# Tuning a Nanobody Against a Roseomonas DUF465 Domain Protein

Target sequence, a DUF465 domain-containing protein from Roseomonas (possibly one domain of it): MSRQLKTEKACDWLAALDRRHAHLEATLREALACSLPGSERLNQIKSEKLRVKDQIASLNLYLRGKPISGSEPSAQC

Starting nanobody sequence, 121 residues: QVQLQESGGGLVQAGGSLRLSCAASGRTFSNAIMGWFRQAPGTEREFVAAIDWSGGSSYYADSVKGRFTISIDKAKNTVYLQMNSLKPEDTAVYYCAALIFLPGGEPDDYWGQGTQVTVSS

Structure prediction before any mutation:
């Protein structure tokens, strides 16, 4: 079965993760105003942000490795 | 291989509640995100909620935050979406989805067939 049928769905996930990353950046900015450096809360937010960034990168690599349909040779999401 | 099957959809009056279930079969989830997306007629599919399978954080679209709760039962390999204070705007086909990261970081995604939720006024 062709992996091309999953490209549209992977793009849905990428959009969701992009929004989550932006939310975590805003949360981190707020937490930095209220927390001491190295706090458990700050470390948890930073770790989650890094995990989401890695997930986004993995999806982008996956999408770049797939053939583009006949109408959009350079299109991604 | 992973198969996802949604259930629990139906017709409900505005202000009511429904609980959607998504039974997952196949391999064990160790580095996965489980989530729900929805699509109303004439609109693009939109994100609803997601949860990290390993007991991590959950994340919601602004339109459902405070009304919907995503949860997991690892013993049953099942993800739930508790939907309270339902509005006609929540009417859509709801899809369960999984994003799995294999050893080495390669992603794999799986989607259910969808379950209809209709909220009448």

Both chains are numbered sequentially from the first residue shown, so the nanobody numbers do not follow an antibody scheme. The structures and the outcomes below are all computed, from predicted complexes judged at the binding interface; none is measured.

The site on the target is mostly helical. One stretch of it offers Lys9, Asp12, Trp13, Ala16 and Arg20; another offers Glu48, Gln55, Ser58, Leu59 and Tyr62. It therefore mixes greasy and aromatic surface with charged and polar groups.

The starting nanobody meets this surface with all three of its loops and part of its framework. In the model, the binder's Ile33 in CDR1, Ala97 and Leu99 in CDR3, and framework Phe37 and Trp111 all lie against the target's Trp13. Phe101 in CDR3 covers Gln55 and Ser58, and framework Arg45 pairs with Asp12. This design is the first template. Each variant is compared with the template of the moment, and replaces it only if it is predicted to do better.

## 1. Proline 107 to leucine

Pro107 sits in CDR3, where it rests against the target's Leu59 and Tyr62. The swap exchanges a rigid, compact side chain for a longer, flexible, greasy one.

Benchmarked against the template, the leucine variant is predicted to rank about equally for binding, so the template stays as it is. Leu107 keeps both neighbors and adds Ser58. Elsewhere, the binder's Asn31 and Ser54 gain hydrogen bonds to Arg51, and Asp52 gains one to Gln55. Both side chains are nonpolar, which probably explains why either is accepted beside Leu59.

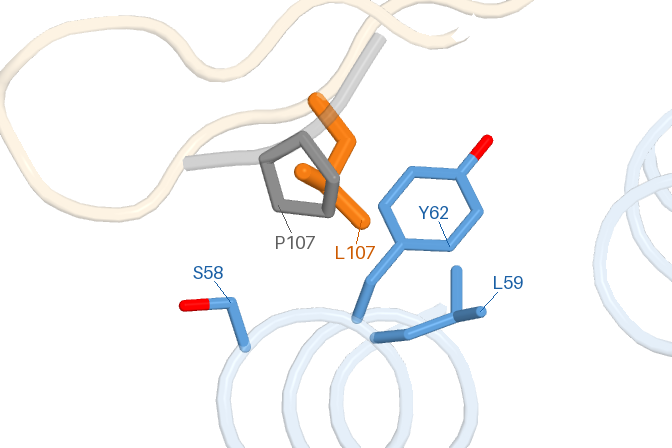
Proline 107 to leucine, with the old side chain in gray, the new one in orange and the target's Ser58, Leu59 and Tyr62 in blue. Only one of the repeated predictions is pictured each time, with dashes for its possible hydrogen bonds; the discussion ignores those that don't recur across predictions.

## 2. Serine 57 to threonine

Ser57 belongs to CDR2 and hydrogen-bonds to the target's Arg20 and Glu48. Threonine keeps the hydroxyl group and adds a methyl.

Following this swap, the target is predicted to be bound about as well as by the template, which is kept. Thr57 now lies against Glu48, and neither hydrogen bond remains in the model. Losing them without a visible penalty suggests that they contribute little to the predicted binding.

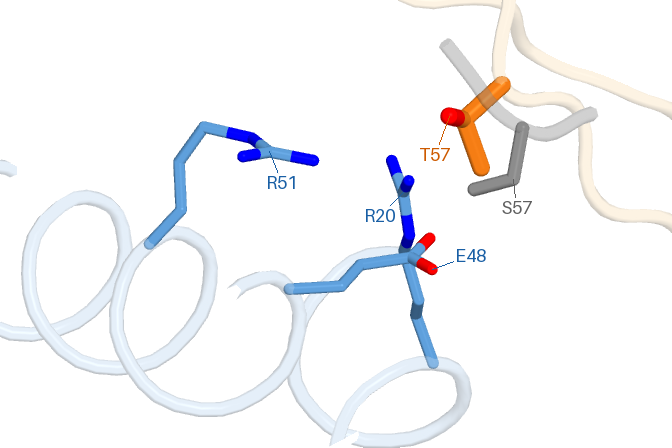
Serine 57 to threonine, shown with the target's Arg20, Glu48 and Arg51.

## 3. Proline 107 to tyrosine

This variant returns to Pro107, which still touches Leu59 and Tyr62 in the template. Tyrosine brings a large aromatic ring and a hydroxyl group.

If tyrosine is engineered in here, the target is expected to find the binder a more or less unchanged partner, and the template stands. Tyr107 rests against Leu5 and Leu59 and hydrogen-bonds to Ser58, but it gives up Tyr62. Away from the swap, the binder's Arg45 no longer lies against Lys9. New contacts and lost ones may simply offset each other.

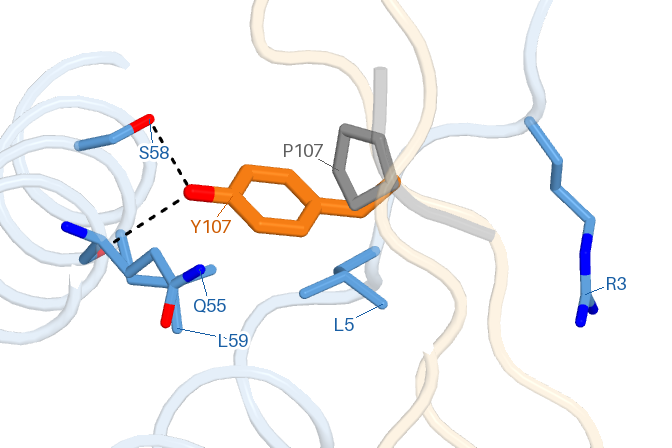
Proline 107 to tyrosine, with the old binder laid onto the new pose and the target's Arg3, Leu5, Gln55, Ser58 and Leu59 drawn.

## 4. Phenylalanine 101 to proline

Phe101, in CDR3, lays its aromatic ring against the target's Gln55 and Ser58. Proline is much smaller and has no aromatic ring.

With proline here, this binder is predicted to grip the target far worse, and the template is unchanged. The model does not place the variant reliably, so its contacts cannot be read. The likeliest cost is the loss of the broad aromatic surface.

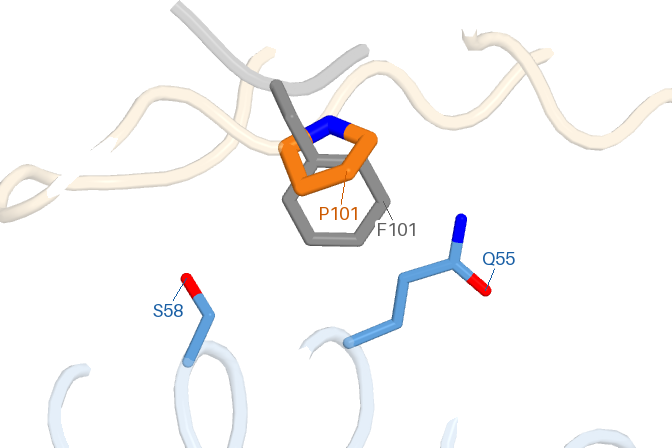
Phenylalanine 101 to proline, shown with the target's Gln55 and Ser58.

## 5. Serine 57 to arginine

Ser57 is still the template residue, with its hydrogen bonds to Arg20 and Glu48. Arginine is long and positively charged, in a neighborhood that holds target charges of both signs.

Benchmarked against the template, the arginine variant is predicted to rank about equally for binding and is not carried forward. Arg57 forms a salt bridge with Glu48, but also comes close to Arg51, which carries the same charge. Attraction to one and repulsion from the other could plausibly cancel.

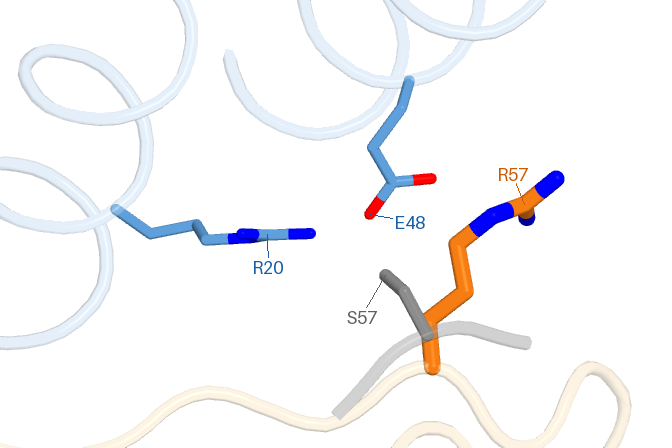
Serine 57 to arginine, shown with the target's Arg20 and Glu48.

## 6. Glycine 55 to serine

Gly55, in CDR2, has no side chain and makes no lasting contact with the target. Serine adds a small hydroxyl group.

Following this swap, the target is predicted to be bound better than by the template, so Ser55 is carried forward. It hydrogen-bonds to Glu48. Nearby, the binder's Asn31 gains a hydrogen bond to Arg51, while Asp52 settles against Arg51 and hydrogen-bonds to Gln55. Arg45 also moves out of the close range of Lys9, a like charge. A small polar group facing an acidic residue is a plausible source of the gain.

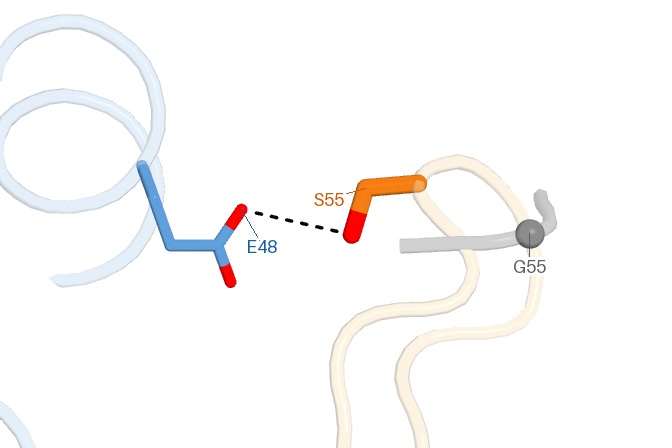
Glycine 55 to serine, with the old binder laid onto the new pose and the target's Glu48 drawn.

## 7. Isoleucine 33 to histidine

In the new template, Ile33 of CDR1 lies against the target's Trp13 and Gln55. Histidine replaces a purely greasy side chain with an aromatic ring that can also hydrogen-bond.

If histidine is engineered in here, the target is expected to find the binder a tighter partner, and His33 joins Ser55 in the template. His33 stays against Trp13, reaches Leu17 and hydrogen-bonds to Gln55. Asn31 trades its hydrogen bond to Arg51 for one to Gln55, and Asp52 loses its hydrogen bond to Gln55 and its packing against Arg51. The likely benefit is a side chain that satisfies a polar neighbor without leaving the tryptophan.

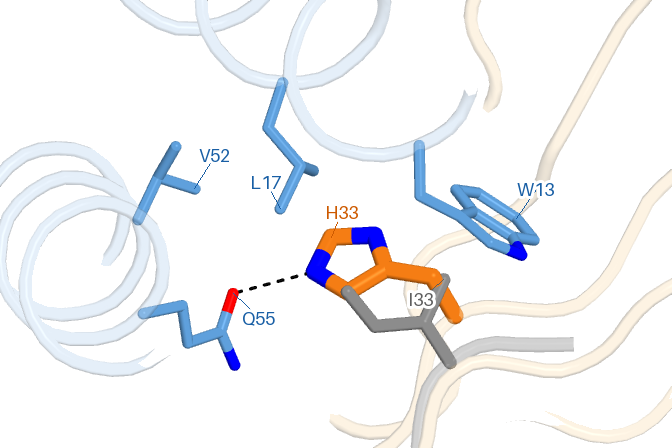
Isoleucine 33 to histidine, shown with the target's Trp13, Leu17, Val52 and Gln55.

## 8. Aspartic acid 52 to arginine, with leucine 99 to valine

Two swaps arrive together. Asp52, in CDR2, forms a salt bridge with the target's Arg51, though it also sits near the like-charged Glu48. Leu99, in CDR3, nestles against Trp13 and Leu59. Arginine reverses the charge at 52, and valine shortens the greasy side chain at 99.

With both swaps, this binder is predicted to grip the target far worse, and neither is kept. The model gives no dependable placement, so there are no new contacts to interpret. Setting a positive charge near Arg51 is a likely problem, but this variant cannot separate that from the effect of valine.

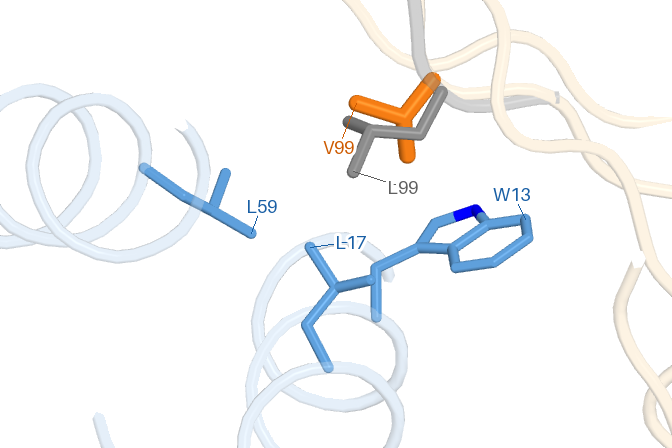
Leucine 99 to valine, with the variant laid onto the earlier design's pose and the target's Trp13, Leu17 and Leu59 drawn.

## 9. Glycine 105 to asparagine

Gly105, in CDR3, makes only marginal contact with the target's Ser58. Asparagine offers a polar side chain that could engage it.

Benchmarked against the template, the asparagine variant is predicted to rank about equally for binding, so Gly105 remains. Asn105 does hydrogen-bond to Ser58, and the binder's Asp109 now touches Ala10. Phe101, however, loses its contact with Ser58. The new bond may only be replacing an older contact.

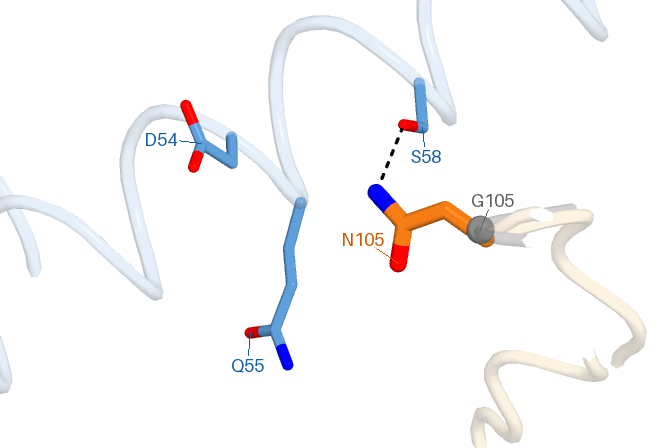
Glycine 105 to asparagine, shown with the target's Asp54, Gln55 and Ser58.

## 10. Phenylalanine 101 to histidine

Phe101 still covers the target's Gln55 and Ser58. Histidine keeps an aromatic ring, but a smaller and more polar one.

Following this swap, the target is predicted to be bound worse than by the template, and Phe101 is retained. His101 touches the same two residues, so the list of contacts does not explain the drop. The smaller, less greasy ring is the probable reason.

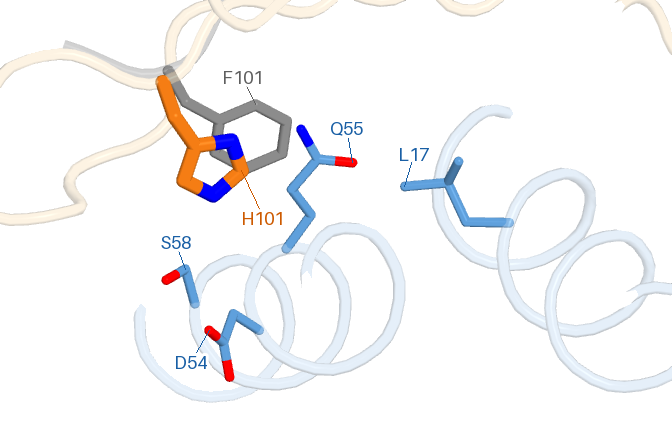
Phenylalanine 101 to histidine, shown with the target's Leu17, Asp54, Gln55 and Ser58.

## 11. Glutamic acid 106 to glycine

Glu106 lies in CDR3 but makes no lasting contact with the target. Glycine removes both its side chain and its negative charge.

If glycine is engineered in here, the target is expected to find the binder much the same partner, and the template keeps Glu106. Gly106 makes no lasting contact either. A side chain that is not engaged probably has little to lose.

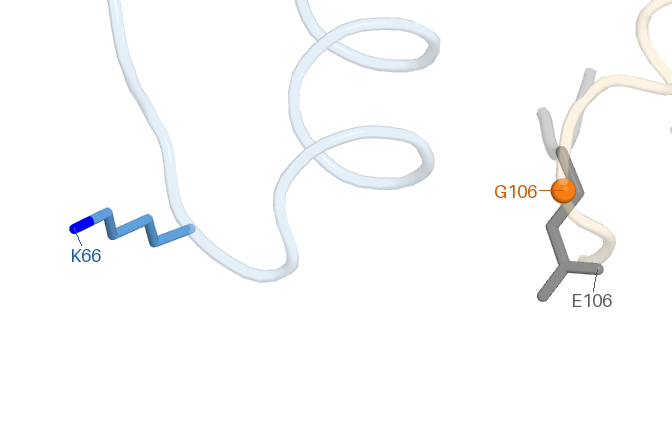
Glutamic acid 106 to glycine, shown with the target's Lys66.

## 12. Serine 55 to tryptophan

Ser55, carried in the template since variant 6, hydrogen-bonds to the target's Glu48. Tryptophan replaces it with a very large aromatic side chain.

With tryptophan here, this binder is predicted to grip the target about the same, and Ser55 stays. Trp55 spreads over Ser47, Glu48 and Arg51 without the hydrogen bond. Asn31 and Ser54 gain hydrogen bonds to Arg51, and Asp109 touches Ala10. The wider contact may just make up for the lost polar one.

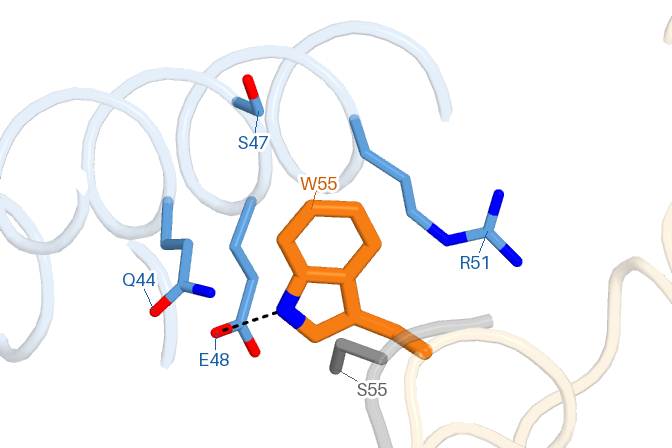
Serine 55 to tryptophan, shown with the target's Gln44, Ser47, Glu48 and Arg51.

## 13. Proline 107 to leucine, with aspartic acid 109 to phenylalanine

Two CDR3 swaps arrive together. Pro107 rests against the target's Leu59 and Tyr62. Asp109 lies against Lys6 and hydrogen-bonds to it through its backbone. Leucine is again the greasy replacement at 107, while phenylalanine turns a charged side chain at 109 into a large aromatic one.

Benchmarked against the template, the double variant is predicted to rank higher for binding, so both swaps are carried forward. Phe109 reaches Lys9, Ala10, Trp13, Leu59 and Tyr62, and Leu107 touches Ser58, Leu59 and Tyr62. Asn31 and Ser54 now hydrogen-bond to Arg51, while Ser57 loses its hydrogen bond to Glu48. Added greasy surface is the likely reason. Leucine 107 alone made little difference in the starting design, which hints at phenylalanine without proving its share.

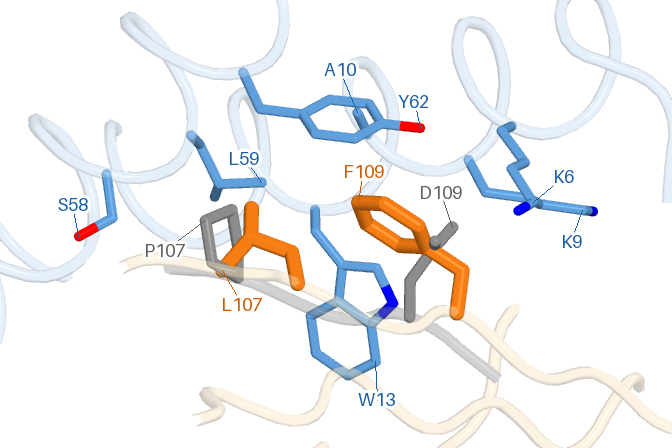
Proline 107 to leucine and aspartic acid 109 to phenylalanine, shown with the target's Lys6, Lys9, Ala10, Trp13, Ser58, Leu59 and Tyr62.

## 14. Phenylalanine 109 to tyrosine

Phe109 now touches Lys9, Ala10, Trp13, Leu59 and Tyr62. Tyrosine differs from it by a single hydroxyl group.

Following this swap, the target is predicted to be bound worse than by the template, and Phe109 stays. Tyr109 hydrogen-bonds to Tyr62 and rests against it, but its other four contacts disappear. The binder's Tyr59 also lets go of Leu17. The lost packing is in keeping with the lower rank, though it may not be the whole cause.

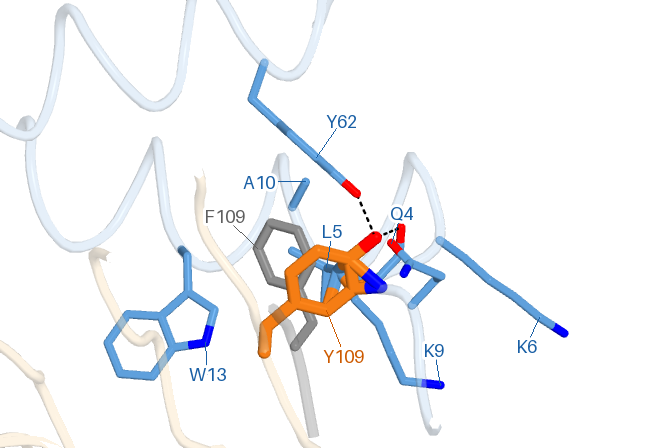
Phenylalanine 109 to tyrosine, shown with the target's Gln4, Leu5, Lys6, Lys9, Ala10, Trp13 and Tyr62.

## 15. Aspartic acid 52 to asparagine

Asp52 is tested here by itself. It holds its salt bridge with the target's Arg51, with Glu48 still close by. Asparagine is nearly the same size but uncharged.

If asparagine is engineered in here, the target is expected to find the binder a far looser partner, and the template keeps Asp52. Asn52 makes no lasting contact, and the hydrogen bonds from Asn31 and Ser54 to Arg51 vanish as well. With size almost constant, the missing negative charge is the likely cause.

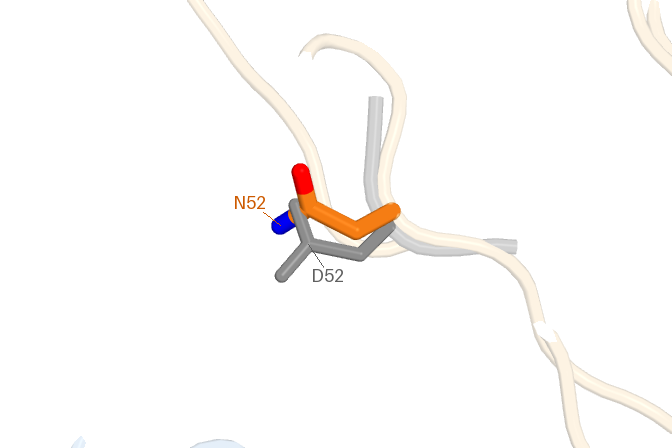
Aspartic acid 52 to asparagine, with the old binder laid onto the new pose and no target residue close enough to be drawn.

## 16. Histidine 33 to asparagine, with phenylalanine 109 to asparagine

The last variant swaps two template residues at once. His33 lies against Trp13 and Gln55 and hydrogen-bonds to Gln55. Phe109 has its five neighbors, from Lys9 to Tyr62. Asparagine is smaller, polar and not aromatic at either position.

With both swaps, this binder is predicted to grip the target about the same, so the template is not replaced. Asn33 keeps Trp13 and the hydrogen bond to Gln55. Asn109 hydrogen-bonds to Trp13 in place of all the former packing, and the binder's Trp111 now touches Asp12. The contacts do not explain how so much packing can go without a predicted loss.

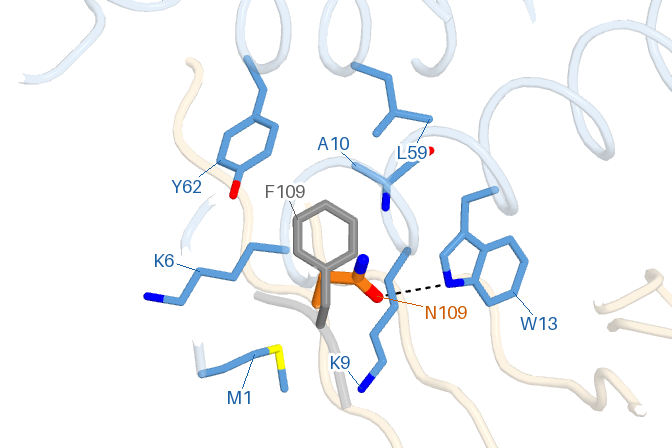
Phenylalanine 109 to asparagine, shown with the target's Met1, Lys6, Lys9, Ala10, Trp13, Leu59 and Tyr62.

## The best design and what the target wants

The best design is the template set by variant 13. It carries histidine 33, serine 55, leucine 107 and phenylalanine 109, and is predicted to bind far better than the starting nanobody.

Final nanobody sequence: QVQLQESGGGLVQAGGSLRLSCAASGRTFSNAHMGWFRQAPGTEREFVAAIDWSSGSSYYADSVKGRFTISIDKAKNTVYLQMNSLKPEDTAVYYCAALIFLPGGELDFYWGQGTQVTVSS

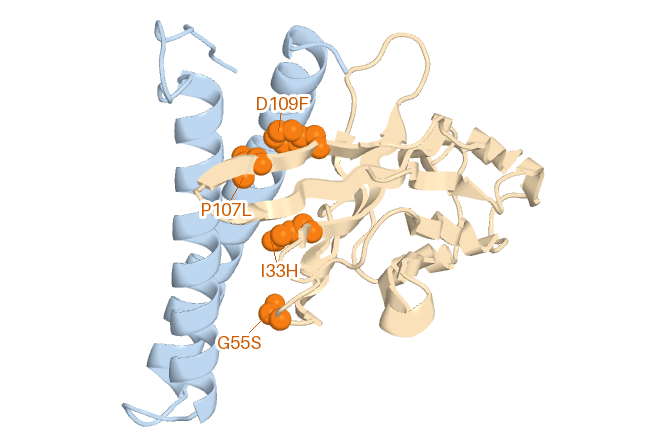
The whole final complex, with the target in pale blue, the binder in pale orange and the side chains that differ from the start as orange spheres.

The predictions favor a binder that does two jobs at once: it covers the greasy ground around the target's Trp13 and Leu59, and it answers the charged and polar residues beside it.

Two binder positions look least forgiving. Position 52 wants a negative charge facing Arg51: neutral asparagine is predicted to be far worse, and arginine fares just as badly, though it was tried only alongside a change at 99. Position 101 wants the full, greasy ring of phenylalanine over Gln55 and Ser58, since histidine is predicted to be worse and proline far worse.

Position 33 favors a side chain that stays on Trp13 while hydrogen-bonding to Gln55. Histidine is predicted to improve on isoleucine, and asparagine keeps both features, though it was tried only in a pair. At position 55, a small polar serine near Glu48 is predicted to beat glycine, while bulky tryptophan adds nothing further.

Position 109 calls for more caution. Phenylalanine arrives in a successful pair and tyrosine is predicted to be worse, yet asparagine holds level when paired with the change at 33. Phenylalanine is a sound choice there, but a large greasy side chain is not shown to be essential.

Other positions are permissive. Proline, leucine and tyrosine at 107 are predicted to be about equal in the starting design, as are serine, threonine and arginine at 57. Changes at 105 and 106 also matter little. The predictions therefore advise against removing the charge at 52 or shrinking the ring at 101, and against counting a new contact as a gain before checking what it displaces.